Researcher: The target is a DUF4411 domain-containing protein from Peptoniphilus.

Target sequence: MEFKFLLDTNIFITAYKHTYPMDVFPSFWDKLITNGGNKIILLDKIYDELLVGDDGLIDWIKENKNNFTNITSSDADIISNYTQIADKIENESKYEDTAKYEYYNVADSWICAAALAKKYIIVTNEIGSNTKKRIKIPDVCEAFGIEYITPIDFIRRIGMKL

Starting minibinder: MSRRERERALEIVRRLEELNKEEREEAARNFEEADADPDLDEEVKRQIRELSDAYVKLYIILLRLRNRIEREI

This is the structural model for those sequences.
């Protein structure tokens, strides 16, 4: 079975602003399409977050959207898994209410739900935490058995040679 | 909160949770149908998605309210 990769919003933003600016590393962006392509899941919640960012990244994602596998969060299985994750988080006494509220109001909650429902591999730079103040993608992944990898591991897995 | 008040509040929340589940599932199906229609306007599709999202947000509100009542916080 071919693996599908769900890049969190910050992977695109950090690549654009810092690690692979398009004027210096156009090959990263070209190979994201040629090596990644339909192996990359573009969740509607991530697309929406990208559209409020930098014009150059907005233009790029609009131009290349159809090269990715596009998934809507308004999917019965994704919503079902979203509610299951939410139930577990709400029963966790260790997290502060503000941490829970923040989690529900960002794309991270939908990224985890989609990956659980569809068996996507999440690509993230986030590092798990033991803090009560933040719910990080790896914390949820560890709790639900969702695979997550770093951007460099993703690059290796899809054979991107820059 | 007294036991009777808590029991009454939980009854109200449970009824709202039941309605939310039915409407949430219907909204997801309605969006799937709309999304699959190539002739439907993209802005209309986006608005139907927003309706589906609203029922998920309501689920979270109800879940947090129930937990608050059960914990007596």
């Amino acid at each position: 079975m071919e693996f599908k990769f769900l890049l969190d919003t910050n992977i695109f933003i950090t690549a654009y602003k810092h690690t692979y600016p398009m004027d210096v590393f156009p090959s990263f962006w070209d190979k994201l399409i040629t090596n990644g392509g339909n192996k990359i899941i573009l969740l509607d919640k991530i697309y929406d977050e990208l559209l409020v960012g930098d014009d150059g990244l907005i233009d790029w994602i609009k131009e290349n959207k159809n090269n990715f596998t596009n998934i809507t969060s308004s999917d019965a299985d994704i919503i079902s898994n979203y509610t299951q994750i939410a139930d577990k988080i709400e029963n966790e006494s260790k997290y502060e209410d503000t941490a829970k509220y923040e989690y529900y109001n960002v794309a991270d909650s939908w990224i985890c739900a989609a990956a659980l429902a569809k068996k996507y591999i999440i690509v993230t730079n986030e590092i798990g935490s033991n803090t009560k103040k933040r719910i990080k993608i790896p914390d949820v992944c560890e709790a639900f058995g969702i695979e997550y990898i770093t951007p460099i591991d993703f690059i290796r897995r899809i054979g991107m040679k820059l | 909160m007294s036991r009777r008040e808590r029991e009454r509040a939980l009854e109200i929340v449970r009824r709202l949770e039941e309605l939310n589940k039915e409407e949430r599932e219907e909204a997801a199906r309605n969006f799937e149908e709309a999304d699959a229609d190539p002739d439907l306007d993209e802005e209309v599709k986006r608005q139907i998605r927003e309706l589906s999202d609203a029922y998920v947000k309501l689920y979270i509100i109800l879940l947090r309210l129930r937990n608050r009542i059960e914990r007596e916080i």

Modeller: All the structures and binding effects discussed here are computed predictions, and none is a measurement.

Researcher: What does F31->L do in the binder's first helix?

Modeller: Predicted binding is weaker. The phenylalanine rests against target loop residues T72 and S74, whereas leucine reaches only S74. Binder S52 also loses its hydrogen bond to S74, so the larger ring probably helps seat this end of the binder.

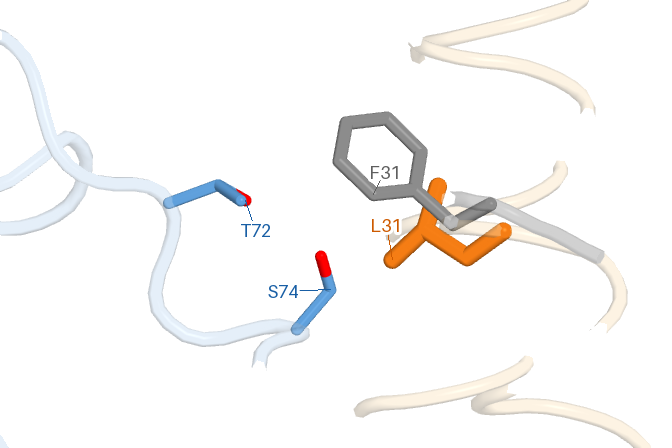
F31->L beside target T72 and S74, with the old side chain gray, the new one orange and target residues blue. Here and below, any dashes link polar atoms that lie close in one sampled model; only those that persist from model to model count as bonds in the text.

Researcher: What about A28->I, E32->Q, K57->M and I60->V together?

Modeller: The set is expected to enhance affinity and becomes the current lead. In the first helix, I28 packs against target I79, which alanine only grazed, and Q32 removes a negative charge near target D75. In the second, M57 gains contact with target Y82, while V60 leaves that ring but keeps target Y104. Added nonpolar contact and less repulsion are both plausible causes, though no single swap can take the credit.

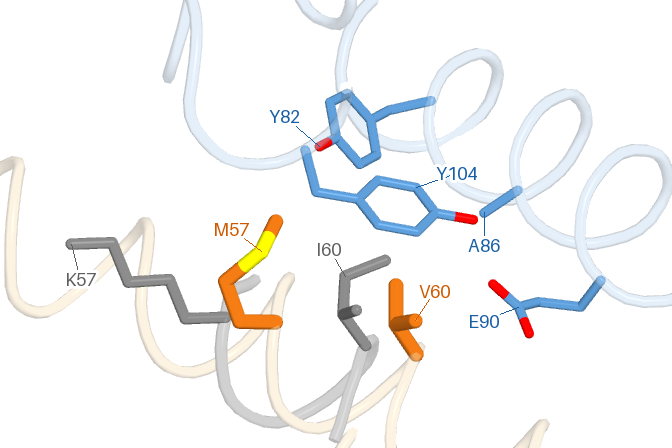
I60->V and K57->M with target Y82, A86, E90 and Y104.

Researcher: Building on that, how do R24->K, I28->V, R46->F and D53->E fare?

Modeller: The modelled interaction gets weaker. K24 packs on target I79, but the shorter V28 trades I79 for the acidic target D75, probably a poorer partner. E53 keeps the salt bridge to target K45, and F46, like the arginine, hardly meets target D48.

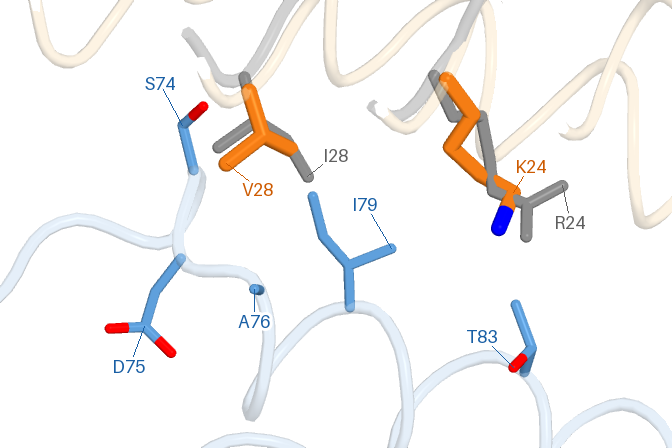
I28->V and R24->K near target D75, A76 and I79.

Researcher: And I28->Q, R46->L, L63->Y and R64->I?

Modeller: Predicted affinity is far lower, and the binder shifts position. Y63 hydrogen-bonds to target D87, but I64 cannot keep arginine's salt bridge to target E90. Q28 leaves target I79, L46 has no lasting contact, and binder F31 comes off the target loop.

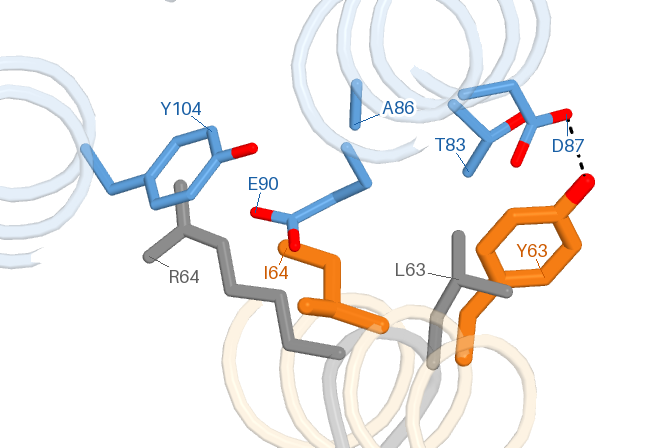
R64->I and L63->Y near target T83, D87, E90 and Y104, with the old binder laid onto the new pose.

Researcher: What happens with N30->K alone?

Modeller: It is predicted to boost binding, so it joins the current lead. Neither side chain makes steady contact with the target, so contacts don't explain the gain. Extra positive charge might suit this acid-rich site, but that is a guess.

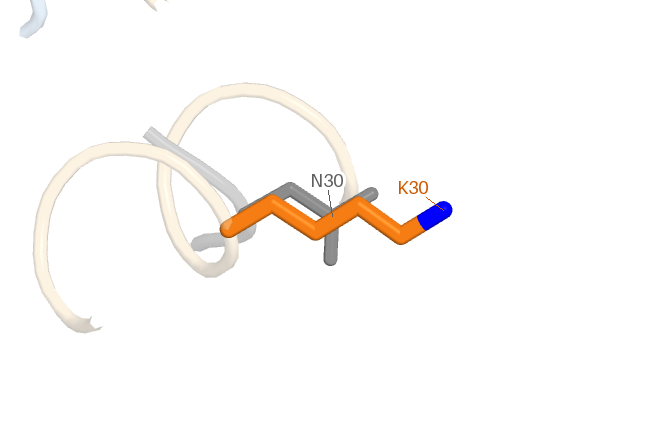
N30->K, with no target residue close enough to draw.

Researcher: Suppose the design takes S52->R and E72->M.

Modeller: That pair is expected to reduce affinity. R52 keeps serine's hydrogen bond to target S74 and adds a salt bridge to target D44, but sits near the positive target K45. Binder F31 loses the target loop and binder R24 loses target I79, suggesting that the long arginine displaces them. Binder position 72 stays clear of the target.

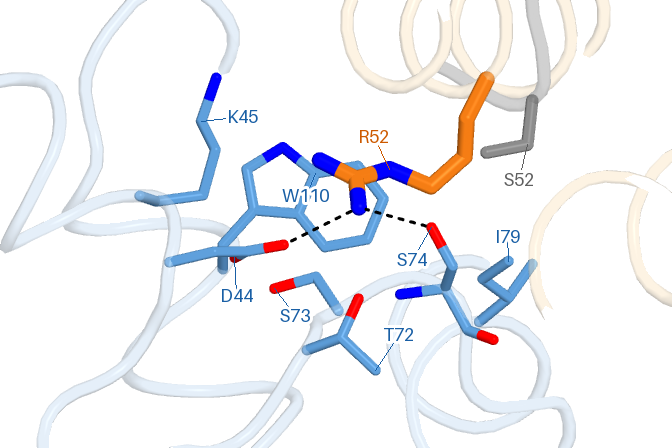
S52->R among target D44, K45, S73 and S74.

Researcher: How about Q32->R, R49->Y, Y59->K and L63->R?

Modeller: Predicted binding is much weaker, with no reliable placement of the binder. In the current lead, Q32 hydrogen-bonds to the backbone of target S74, R49 pairs with target D44 and D48, Y59 hydrogen-bonds to target D87, and L63 lies against target A86, D87 and E90. With all these disturbed at once, the blame can't be assigned.

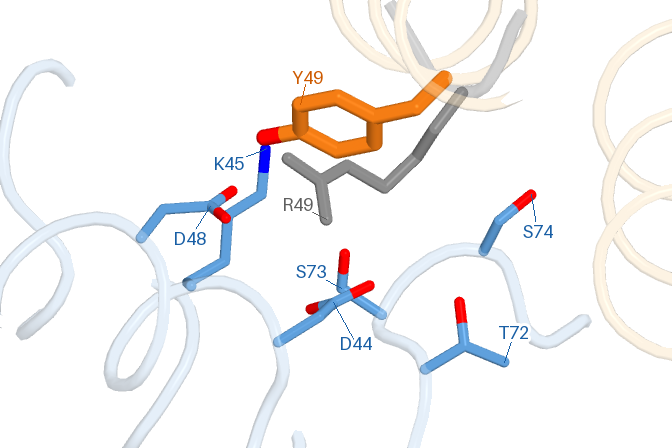
R49->Y near target D44, K45 and D48, with the variant laid onto the earlier design's pose.

Researcher: What do Q32->K, R49->F, D53->G and N67->P give?

Modeller: Predicted affinity falls steeply, and again the binder's position is uncertain. The swaps remove the charges that pair R49 with target D44 and D48, and D53 with target K45. N67's hydrogen bonds to target E90 and N91 depend on a side chain that is now gone. Glycine and proline may also destabilize the second helix.

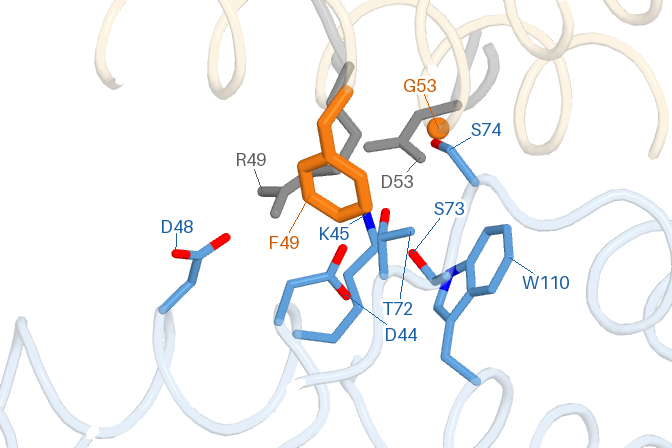
R49->F and D53->G near target D44, K45 and D48.

Researcher: What does S52->R do by itself?

Modeller: The modelled interaction gets much weaker. Arginine again reaches target D44, and again binder F31 and R24 lose their packing. A new salt bridge apparently can't repay that, which points to a small residue here. The contacts don't show why the loss is milder alongside E72->M.

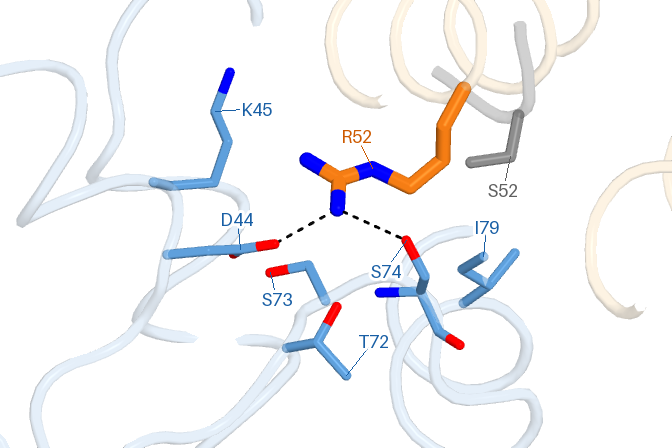
S52->R with target D44, K45, S74 and I79.

Researcher: And R46->K?

Modeller: Predicted affinity is essentially unchanged, and the current lead keeps arginine. Its salt bridge to target D48 fades to a glancing contact with lysine, so that pairing seems to matter little, at least while the positive charge remains.

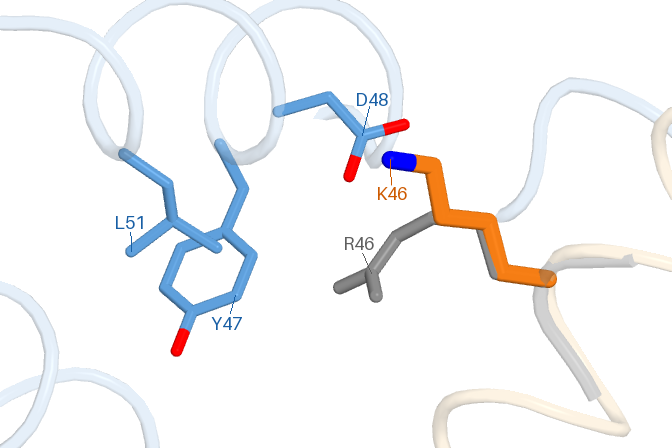
R46->K beside target Y47, D48 and L51.

Researcher: Take V56->Y, M57->V, R68->K and R71->N.

Modeller: Together they are predicted to diminish binding sharply. V56 nestles against target I79, Y82 and W110, while tyrosine exchanges W110 for T83 and may be too bulky. V57 no longer reaches target Y82, and N71 loses the hydrogen bond to target E90's backbone. K68 pairs with target D97, apparently without making up the difference.

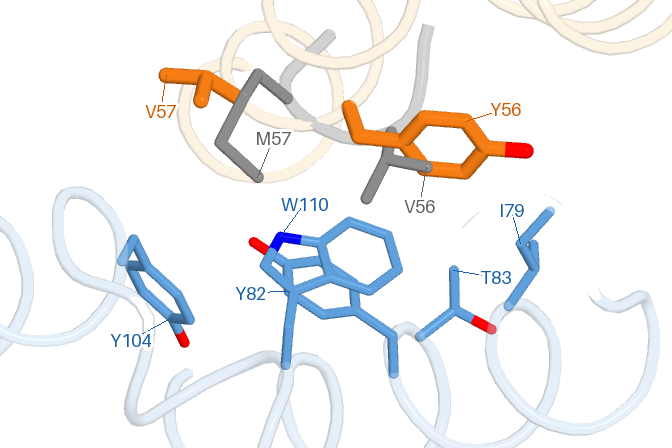
V56->Y and M57->V with target I79, Y82, T83 and W110.

Researcher: What is the effect of L63->F?

Modeller: Predicted binding is far weaker. The ring keeps target D87 and E90 but trades A86 for N91. Binder Q32 and N67 also lose hydrogen bonds to the target backbone. A rigid aromatic seems a poor fit between these acids and may nudge the whole binder.

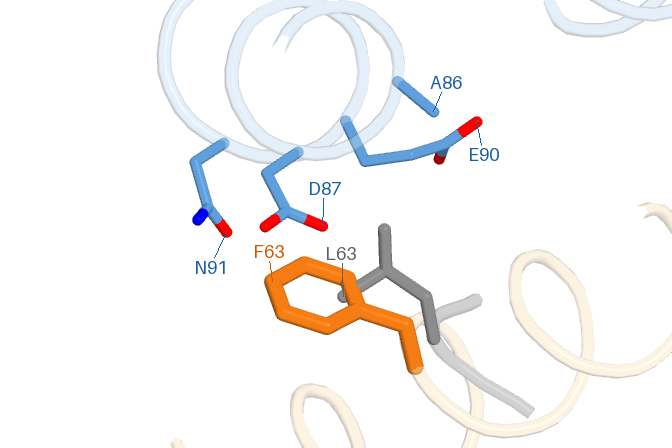
L63->F with target A86, D87, E90 and N91.

Researcher: And L51->I with L63->R?

Modeller: Predicted affinity is higher, and both swaps enter the current lead. R63 forms a salt bridge with target D87 while still lying along target E90, which binder V60 now touches too. A flexible, positive side chain suits that acidic patch. Position 51 has no steady target contact, so arginine is the likelier cause, though it isn't isolated here and also appeared in a design with no reliable placement.

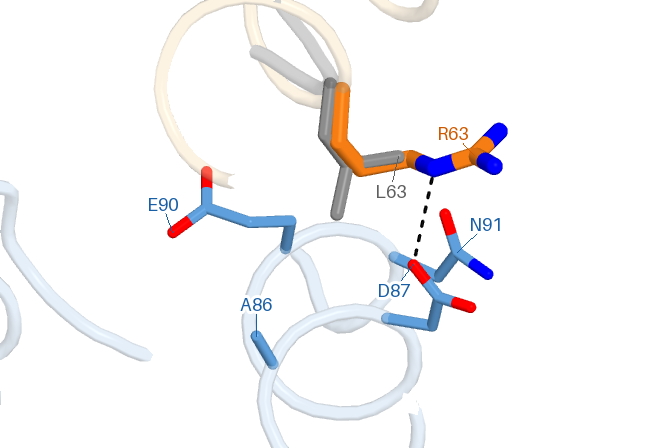
L63->R with target A86, D87, E90 and N91.

Researcher: From there, what about R15->K, I28->T, Q32->S and R63->L?

Modeller: The modelled interaction gets weaker. Restoring leucine removes the salt bridge to target D87, T28 moves from target I79 to D75, and the short S32 loses the bond to target S74's backbone. Position 15 stays out of contact. This fits a useful role for R63 without singling it out.

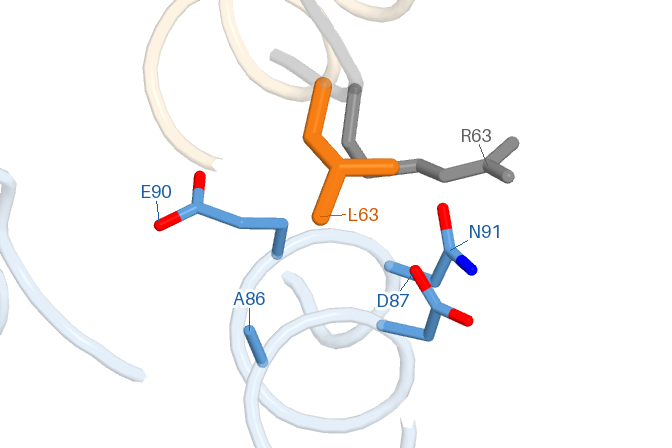
R63->L with target A86, D87, E90 and N91.

Researcher: How do D53->V and V56->I fare?

Modeller: They are expected to reduce affinity greatly. V53 touches target W110 but gives up the salt bridge to target K45, which binder E50 takes over while sitting near the like-charged target D48. I56 keeps target I79 and Y82 but loses W110. Either the lost charge or the altered fit could be responsible.

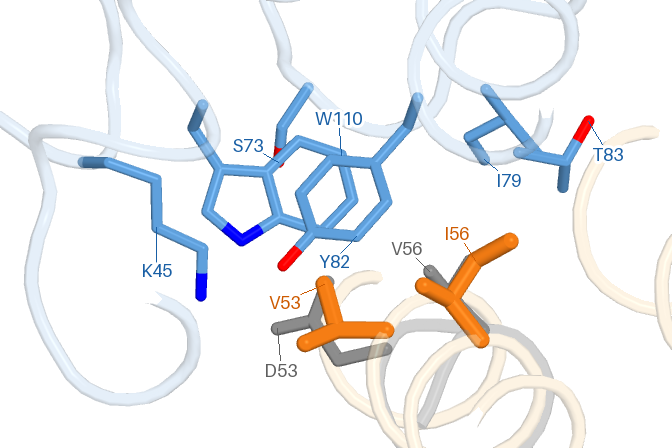
V56->I and D53->V near target K45, I79, Y82 and W110.

Researcher: What about R24->M, I28->Y, R63->K and N67->A?

Modeller: Predicted binding is much weaker. K63 preserves the salt bridge to target D87, so the cause may lie elsewhere. A67 cannot make asparagine's hydrogen bonds to target E90 and N91. M24 only brushes target I79, and Y28 leaves it for D75 and A76.

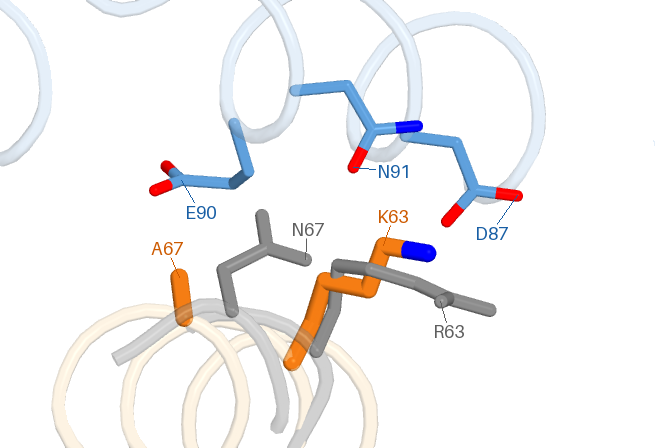
R63->K and N67->A with target D87, E90 and N91.

Researcher: Consider R24->L, F31->Q, R46->Y and D53->W.

Modeller: Predicted affinity is far lower. L24 stays on target I79, Q31 hydrogen-bonds to target S74 but loses T72, and Y46 hydrogen-bonds to target D48. W53 spreads across target D44, K45, S74 and W110, yet its position's salt bridge to K45 is gone, as is binder R49's to D44. Bulk seems a poor substitute for those charge pairs.

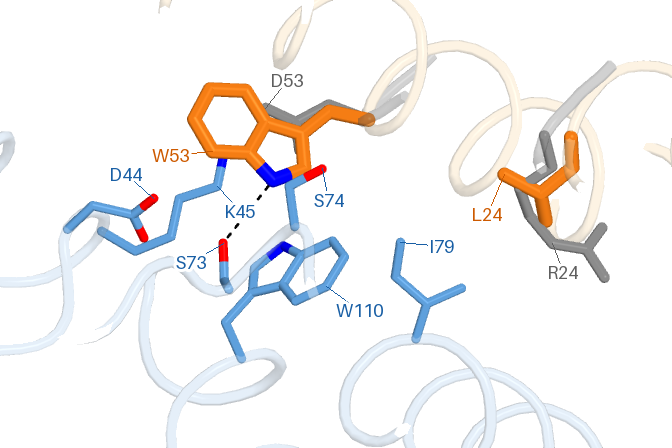
D53->W and R24->L near target D44, K45, I79 and W110.

Researcher: And I28->N with Q32->H?

Modeller: The modelled interaction gets far weaker. H32 keeps the bond to target S74's backbone, but polar N28 leaves target I79 for A76, and binder S52 loses its bond to S74. Every replacement of I28 loses I79 and comes with weaker predicted binding, though always alongside other swaps.

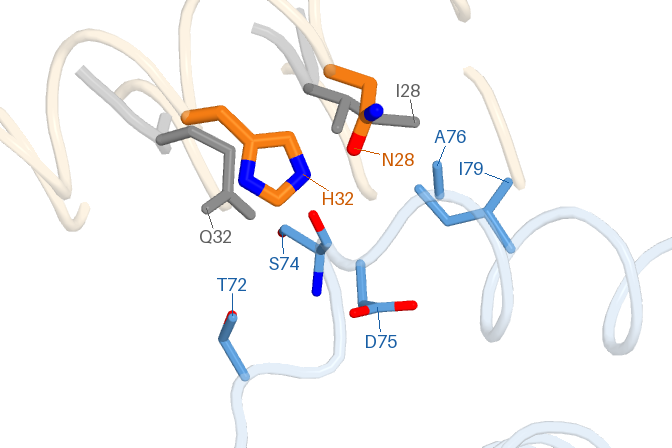
I28->N and Q32->H near target S74, D75, A76 and I79.

Researcher: What do F31->W, R46->Y, R49->T and R64->K do?

Modeller: They are predicted to diminish binding severely. W31 and K64 keep their predecessors' contacts. However, T49 exchanges salt bridges with target D44 and D48 for a hydrogen bond to target S74, and Y46 loses D48 too. Leaving those acids without positive partners is a likely cause.

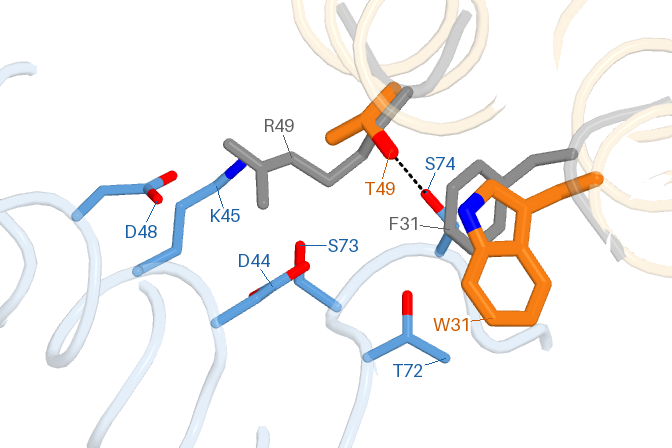
R49->T and F31->W near target D44, D48, T72 and S74.

Researcher: Which design is best overall?

Modeller: The current lead, carrying A28->I, N30->K, E32->Q, L51->I, K57->M, I60->V and L63->R. Its interface is modelled with confidence, and its predicted binding is far stronger than the starting design's.

Final sequence: MSRRERERALEIVRRLEELNKEEREEAIRKFQEADADPDLDEEVKRQIREISDAYVMLYVILRRLRNRIEREI

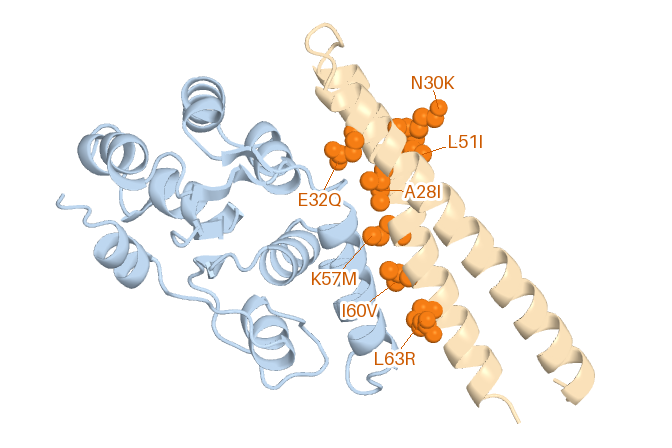
The whole final complex, with the target pale blue, the binder pale orange and side chains that differ from the start as orange spheres.

Researcher: So what does this target want from a binder?

Modeller: The predictions favor a compact nonpolar center with matched charges at both ends, although much of the evidence comes from grouped swaps. In the center, binder I28, V56, M57 and V60 cover target I79, Y82, W110 and Y104. At one end, positive R49 meets target D44 and D48, and negative D53 meets target K45. At the other, R63 and R64 pair with target D87 and E90, supported by hydrogen bonds from binder Y59 and N67. Along the target loop around S74, the favored binder residues are an aromatic F31, a neutral polar Q32 and a small S52.

The predictions disfavor arginine at binder position 52, leucine at 31 and an aromatic ring at 63. More tentatively, they argue against extra bulk at 56, replacing isoleucine at 28, or removing the charges at 49 and 53. A new contact is a poor bargain when it displaces the packing and charge pairs already in place.